Target, the AH domain of human Arfaptin-1: TVDLELEAQIDILRDNKKKYENILKLAQTLSTQLFQMVHTQRQLGDAFADLSLKSLELHEEFGYNADTQKLLAKNGETLLGAINFFIASVNTLVNKTIEDTLMTVKQYESARIEYDAYRTDLEELNLGPRDANTLPKIEQSQHLFQAHKEKYDKMRNDVSVKLKFLEENKVKVLHNQLVLFHNAIAAYFAGNQKQLEQTLK

Starting design, a 78-residue minibinder: MSRSEKRKEAERKRKADEIIDEFKEVFAEAGEVLGEIEDKFDTGDFTPEEMKELYSEANDLEEELADLMLEIAKVQLQ

The binder's two helices lie along a helical face of the target. One side of this site runs from Lys74 to Asp100 and includes Gly81, Phe85 and Thr92. The other runs from Phe165 to Gln198 and includes Leu180 and several alanines. All structures and binding outcomes here are predictions, with no experimental measurements behind them. Each step is compared with the reference, the best design up to that point.

## Step 1: Glu38→Asp

The Glu38→Asp variant is predicted to bind more strongly than the starting design. In binder helix 1, Glu38 hydrogen-bonds to target Thr92 and rests against both Thr92 and Lys96. Aspartate keeps the hydrogen bond and the Lys96 contact but gives up the packing on Thr92. One methylene shorter, it may fit the same negative charge more comfortably beside the lysine. The change is carried forward.

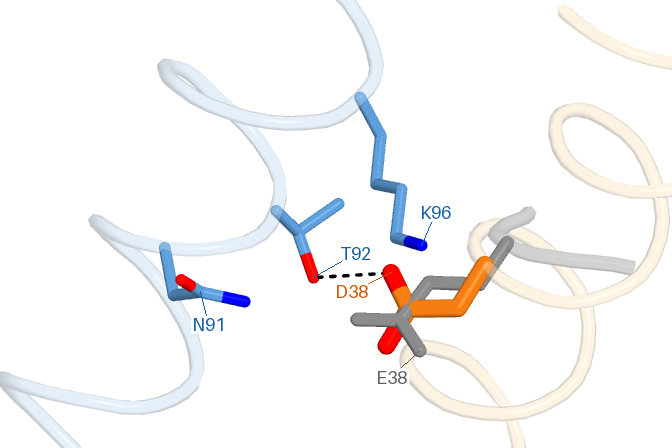
Glu38→Asp beside target Asn91, Thr92 and Lys96, with the old side chain in gray, the new one in orange and target residues in blue. Here and below, any dashes link polar atoms that lie close in one sampled model; the text counts only contacts that most of the models share.

## Step 2: Phe41→Tyr

With Phe41→Tyr in place, the target is engaged slightly better in the model than by the reference. Either ring, projecting from helix 1, lies against target Lys96, Thr97 and Asp100, and tyrosine adds a hydrogen bond to Thr97. A hydroxyl plausibly suits these polar surroundings better than a purely hydrocarbon side chain. This variant becomes the reference.

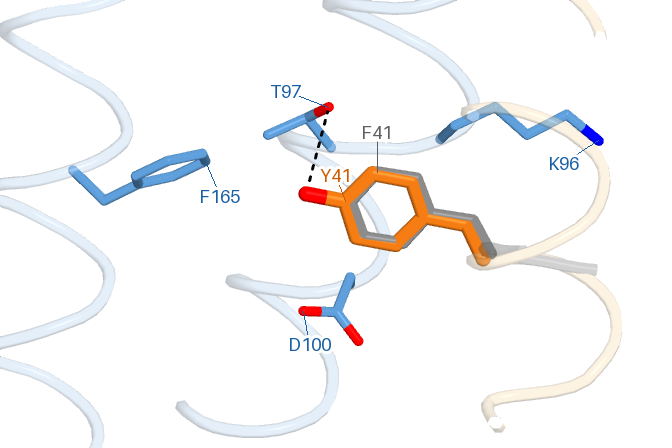
Phe41→Tyr with target Lys96, Thr97, Asp100 and Phe165.

## Step 3: Lys13→Ile/Phe27→Leu

For Lys13→Ile/Phe27→Leu, the computed call is better binding. Both positions are in helix 1. Lys13 has no lasting contact with the target, and isoleucine only grazes target Lys74. Leu27 covers target Gly81 and Phe85, as the phenylalanine did. Nearby, binder Phe23 gains contact with target Ala82, while binder Met69 leaves target Thr78. This comparison alone cannot divide the credit between the two changes, and both are kept.

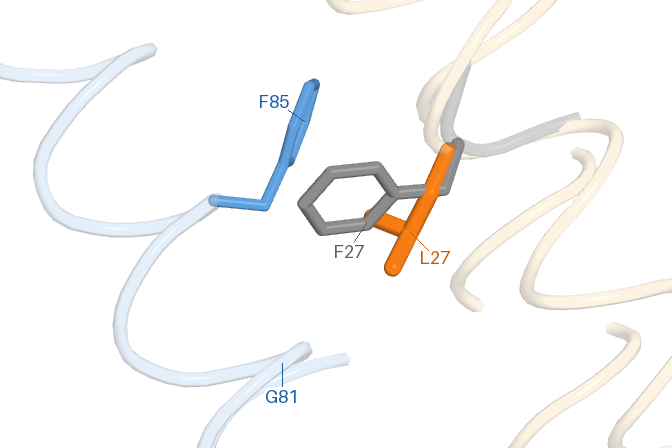
Phe27→Leu with target Gly81 and Phe85.

## Step 4: Leu27→Phe

The Leu27→Phe reversion leaves predicted affinity about level with the reference. The restored ring meets the same target residues, Gly81 and Phe85, and binder Met69 regains target Thr78. Since either hydrophobic residue serves here, the gain in step 3 probably comes from Lys13→Ile, although its marginal contact does not explain why. The reference keeps Leu27.

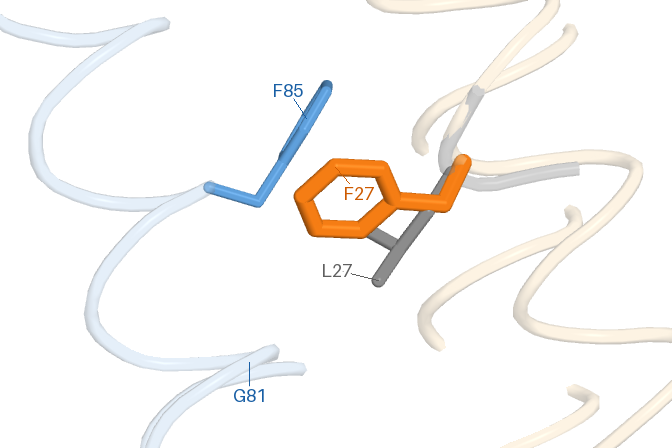
Leu27→Phe with target Gly81 and Phe85.

## Step 5: Leu27→Phe/Ile72→Leu

The Leu27→Phe/Ile72→Leu variant is modelled as roughly equivalent to the reference. Position 27 again covers target Gly81 and Phe85. In helix 2, Ile72 only brushes target Ala187, whereas leucine settles against it, and binder Ala73 picks up target Ala186. The extra nonpolar contact brings no evident benefit, and neither change is kept.

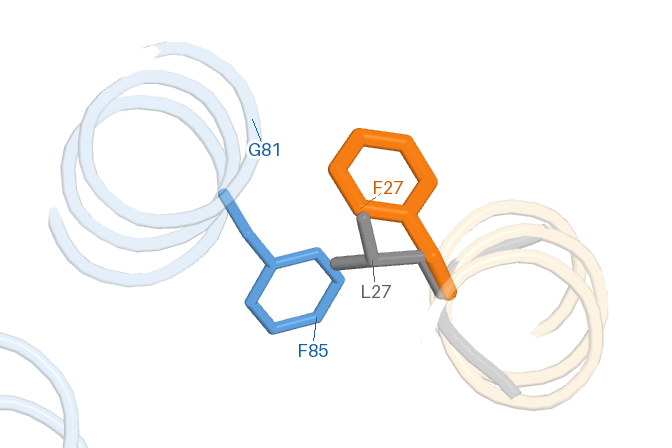
Leu27→Phe, one of the paired changes, with target Gly81 and Phe85.

## Step 6: Leu70→Ser

With Leu70→Ser, the target is expected to be engaged about as well as by the reference. Leu70 in helix 2 lies against target Asn183, which the smaller serine hardly reaches. Contact between this leucine and a polar amide side chain appears to be worth little. The reference stands.

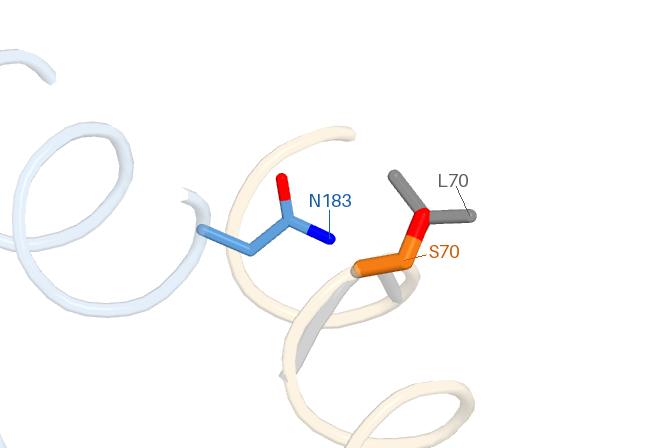
Leu70→Ser with target Asn183.

## Step 7: Glu9→Asp

For Glu9→Asp, the prediction is no clear difference. Glu9, early in helix 1, leans on target Gln198. Aspartate retains the charge but nearly loses the contact, which suggests that this pairing at the edge of the site contributes little. Glu9 stays.

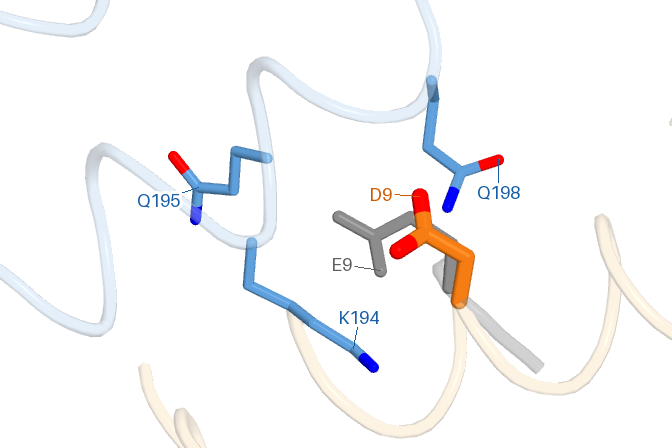
Glu9→Asp with target Lys194, Gln195 and Gln198.

## Step 8: Tyr41→Thr

Tyr41→Thr gives approximate parity in predicted affinity. Threonine still touches target Lys96 but loses the packing on Thr97 and Asp100, along with the hydrogen bond to Thr97. At the far end, binder Gln78 loses its backbone hydrogen bond with target Lys194. Neither the ring nor its hydrogen bond therefore seems essential. Threonine shares a hydroxyl with tyrosine, so a mild preference for polarity remains possible. The reference retains Tyr41.

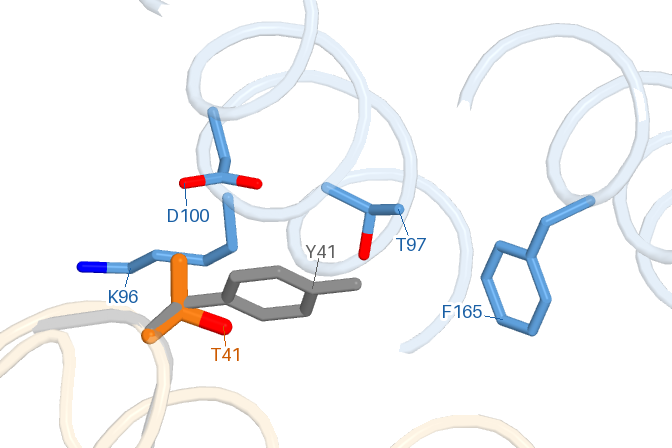
Tyr41→Thr with target Lys96, Thr97, Asp100 and Phe165.

## Step 9: Leu65→Gly

The Leu65→Gly variant, set against the reference, is a stronger binder by prediction. Leu65 in helix 2 sits against target Phe85, whereas glycine has only a glancing contact with target Leu180. Binder Leu34 also leaves target Phe85, binder Tyr55 leaves target Val173, and binder Asn59 loses a backbone hydrogen bond with target Asn176. Binder Gln76 gains contact with target Ala187.

These contacts, mostly losses, do not explain the result, and glycine usually destabilizes a helix. Removing bulk might let the helices seat differently, but that is conjecture. The change is carried forward.

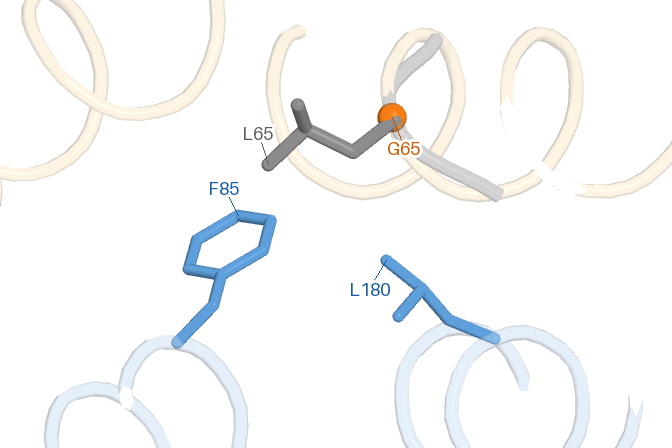
Leu65→Gly with target Phe85 and Leu180.

## Step 10: Glu53→Lys

With Glu53→Lys in place, modelled binding is about as good as that of the reference. Neither residue at this helix 2 position holds a contact with the target, which probably explains why reversing the charge is tolerated. The change is not adopted.

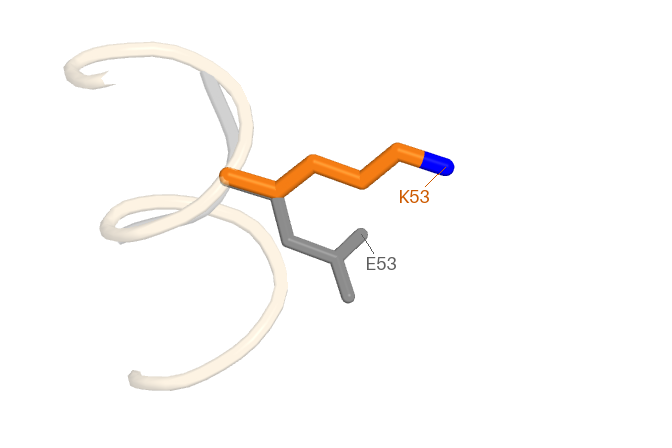
Glu53→Lys, with no target residue near enough to be drawn.

## Step 11: Asp17→Trp/Met69→Tyr

For Asp17→Trp/Met69→Tyr, the computed call is worse binding. Asp17 in helix 1 forms a salt bridge with target Lys74, which tryptophan replaces with uncharged packing. Met69 in helix 2 touches target Asn183 and Ala184, while tyrosine spreads over target Ala82, Leu180, Ala184 and Ala187. Binder Phe23 and Glu62 gain contacts, but binder Met1, Arg12 and Ala73 lose theirs with target Gln198, Lys194 and Ala187, respectively.

The cost may come from the missing charge pair, from a rigid ring shifting that end of the binder, or from both. Neither change is kept.

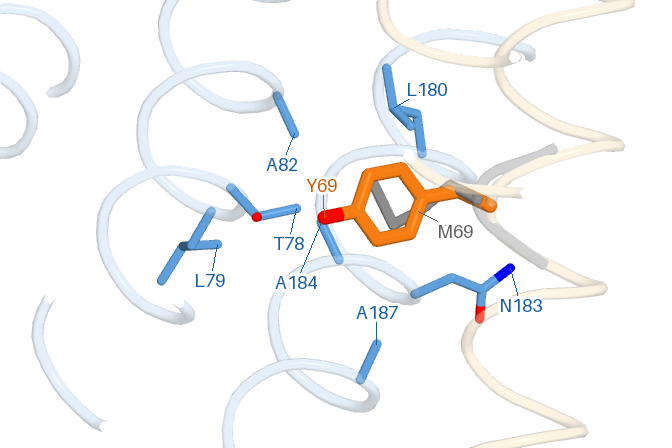
Met69→Tyr among target residues including Ala82, Leu180, Asn183, Ala184 and Ala187.

## Step 12: Phe23→Trp/Gln78→Lys

Phe23→Trp/Gln78→Lys leaves predicted affinity essentially unchanged. In helix 1, tryptophan keeps the contacts of Phe23 with target Ala82 and Leu180 and extends to Thr78 and Gly81. Binder Leu27 meanwhile loses target Gly81, so the larger ring may mostly redistribute packing. At the binder's C-terminus, Lys78 preserves the backbone hydrogen bond with target Lys194. The reference stands.

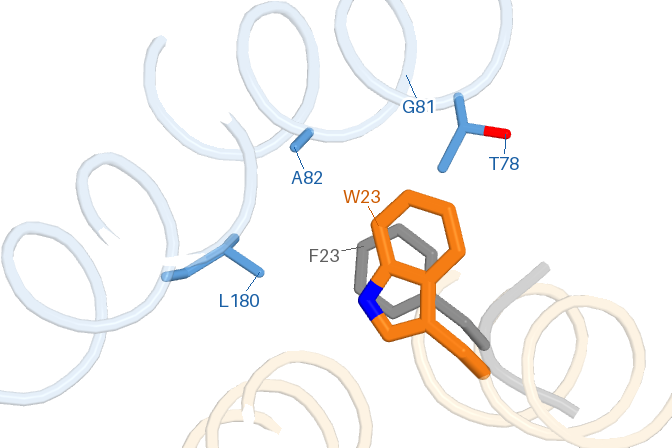
Phe23→Trp with target Thr78, Gly81, Ala82 and Leu180.

## Step 13: Glu9→Ala/Phe23→Tyr

The Glu9→Ala/Phe23→Tyr variant is predicted to be about as strong a binder as the reference. Alanine still meets target Gln198, consistent with little need for an acid at binder position 9. Tyr23 only skims target Gly81, Ala82 and Leu180, where phenylalanine packed on the latter two, and binder Leu27 again loses target Gly81. Looser packing here seems tolerated, at least in this combination. Neither change is adopted.

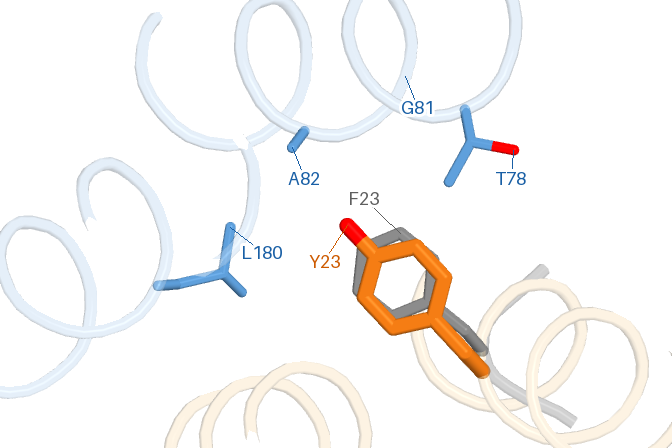
Phe23→Tyr with target Thr78, Gly81, Ala82 and Leu180.

## Step 14: Ile72→Lys

With Ile72→Lys, the target is engaged slightly worse in the model than by the reference. Lysine makes fuller contact with target Ala187 than isoleucine does. However, binder Arg12 goes from packing on target Lys194 to a close approach of like charges, binder Met1 leaves target Gln198, and binder Asn59 loses its hydrogen bond to target Asn169. These shifts, or a charge placed beside a nonpolar patch, may outweigh new packing by binder Glu9 and Phe23. Ile72 stays.

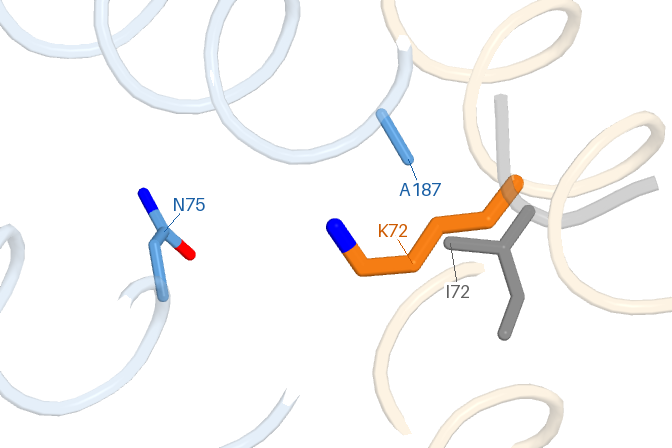
Ile72→Lys with target Asn75 and Ala187.

## Resulting design

The best design overall is the step 9 variant: MSRSEKRKEAERIRKADEIIDEFKEVLAEAGEVLGEIDDKYDTGDFTPEEMKELYSEANDLEEEGADLMLEIAKVQLQ

It carries Lys13→Ile/Phe27→Leu/Glu38→Asp/Phe41→Tyr/Leu65→Gly. It is predicted to bind far better than the starting design, and its interface is modelled with confidence.

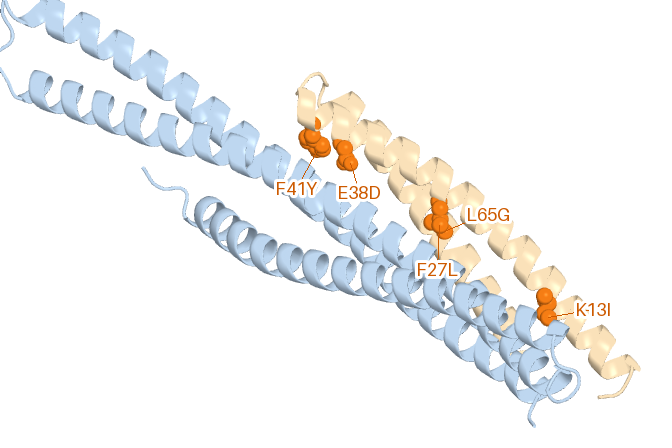
The whole final complex, with the target in pale blue, the binder in pale orange and side chains that differ from the start as orange spheres.

## What the target wants from a binder

The predictions favor a hydrophobic center flanked by polar contacts. Binder positions 23, 27, 30 and 34 cover the target from Gly81 to Thr92, along with Leu180. Leucine and phenylalanine both serve at 27, and all three aromatic residues tried appear acceptable at 23. Around target Thr92 and Lys96, the models prefer the short acid Asp38 and, slightly, tyrosine over phenylalanine at binder position 41, where threonine does about as well as tyrosine. Binder Asp42, Tyr55, Asn59 and Glu62 make polar links to target Lys96, Thr97, Asn169 and Ser89, respectively, although their importance is untested.

The predictions also favor glycine over leucine at binder position 65 and, by inference, isoleucine over lysine at 13, while positions 9, 53 and 70 tolerate the changes tried. They argue mildly against lysine at 72, and more plainly against replacing the Asp17 salt bridge and the flexible Met69 together with large aromatics. Added contact alone is a poor guide to predicted affinity at this site.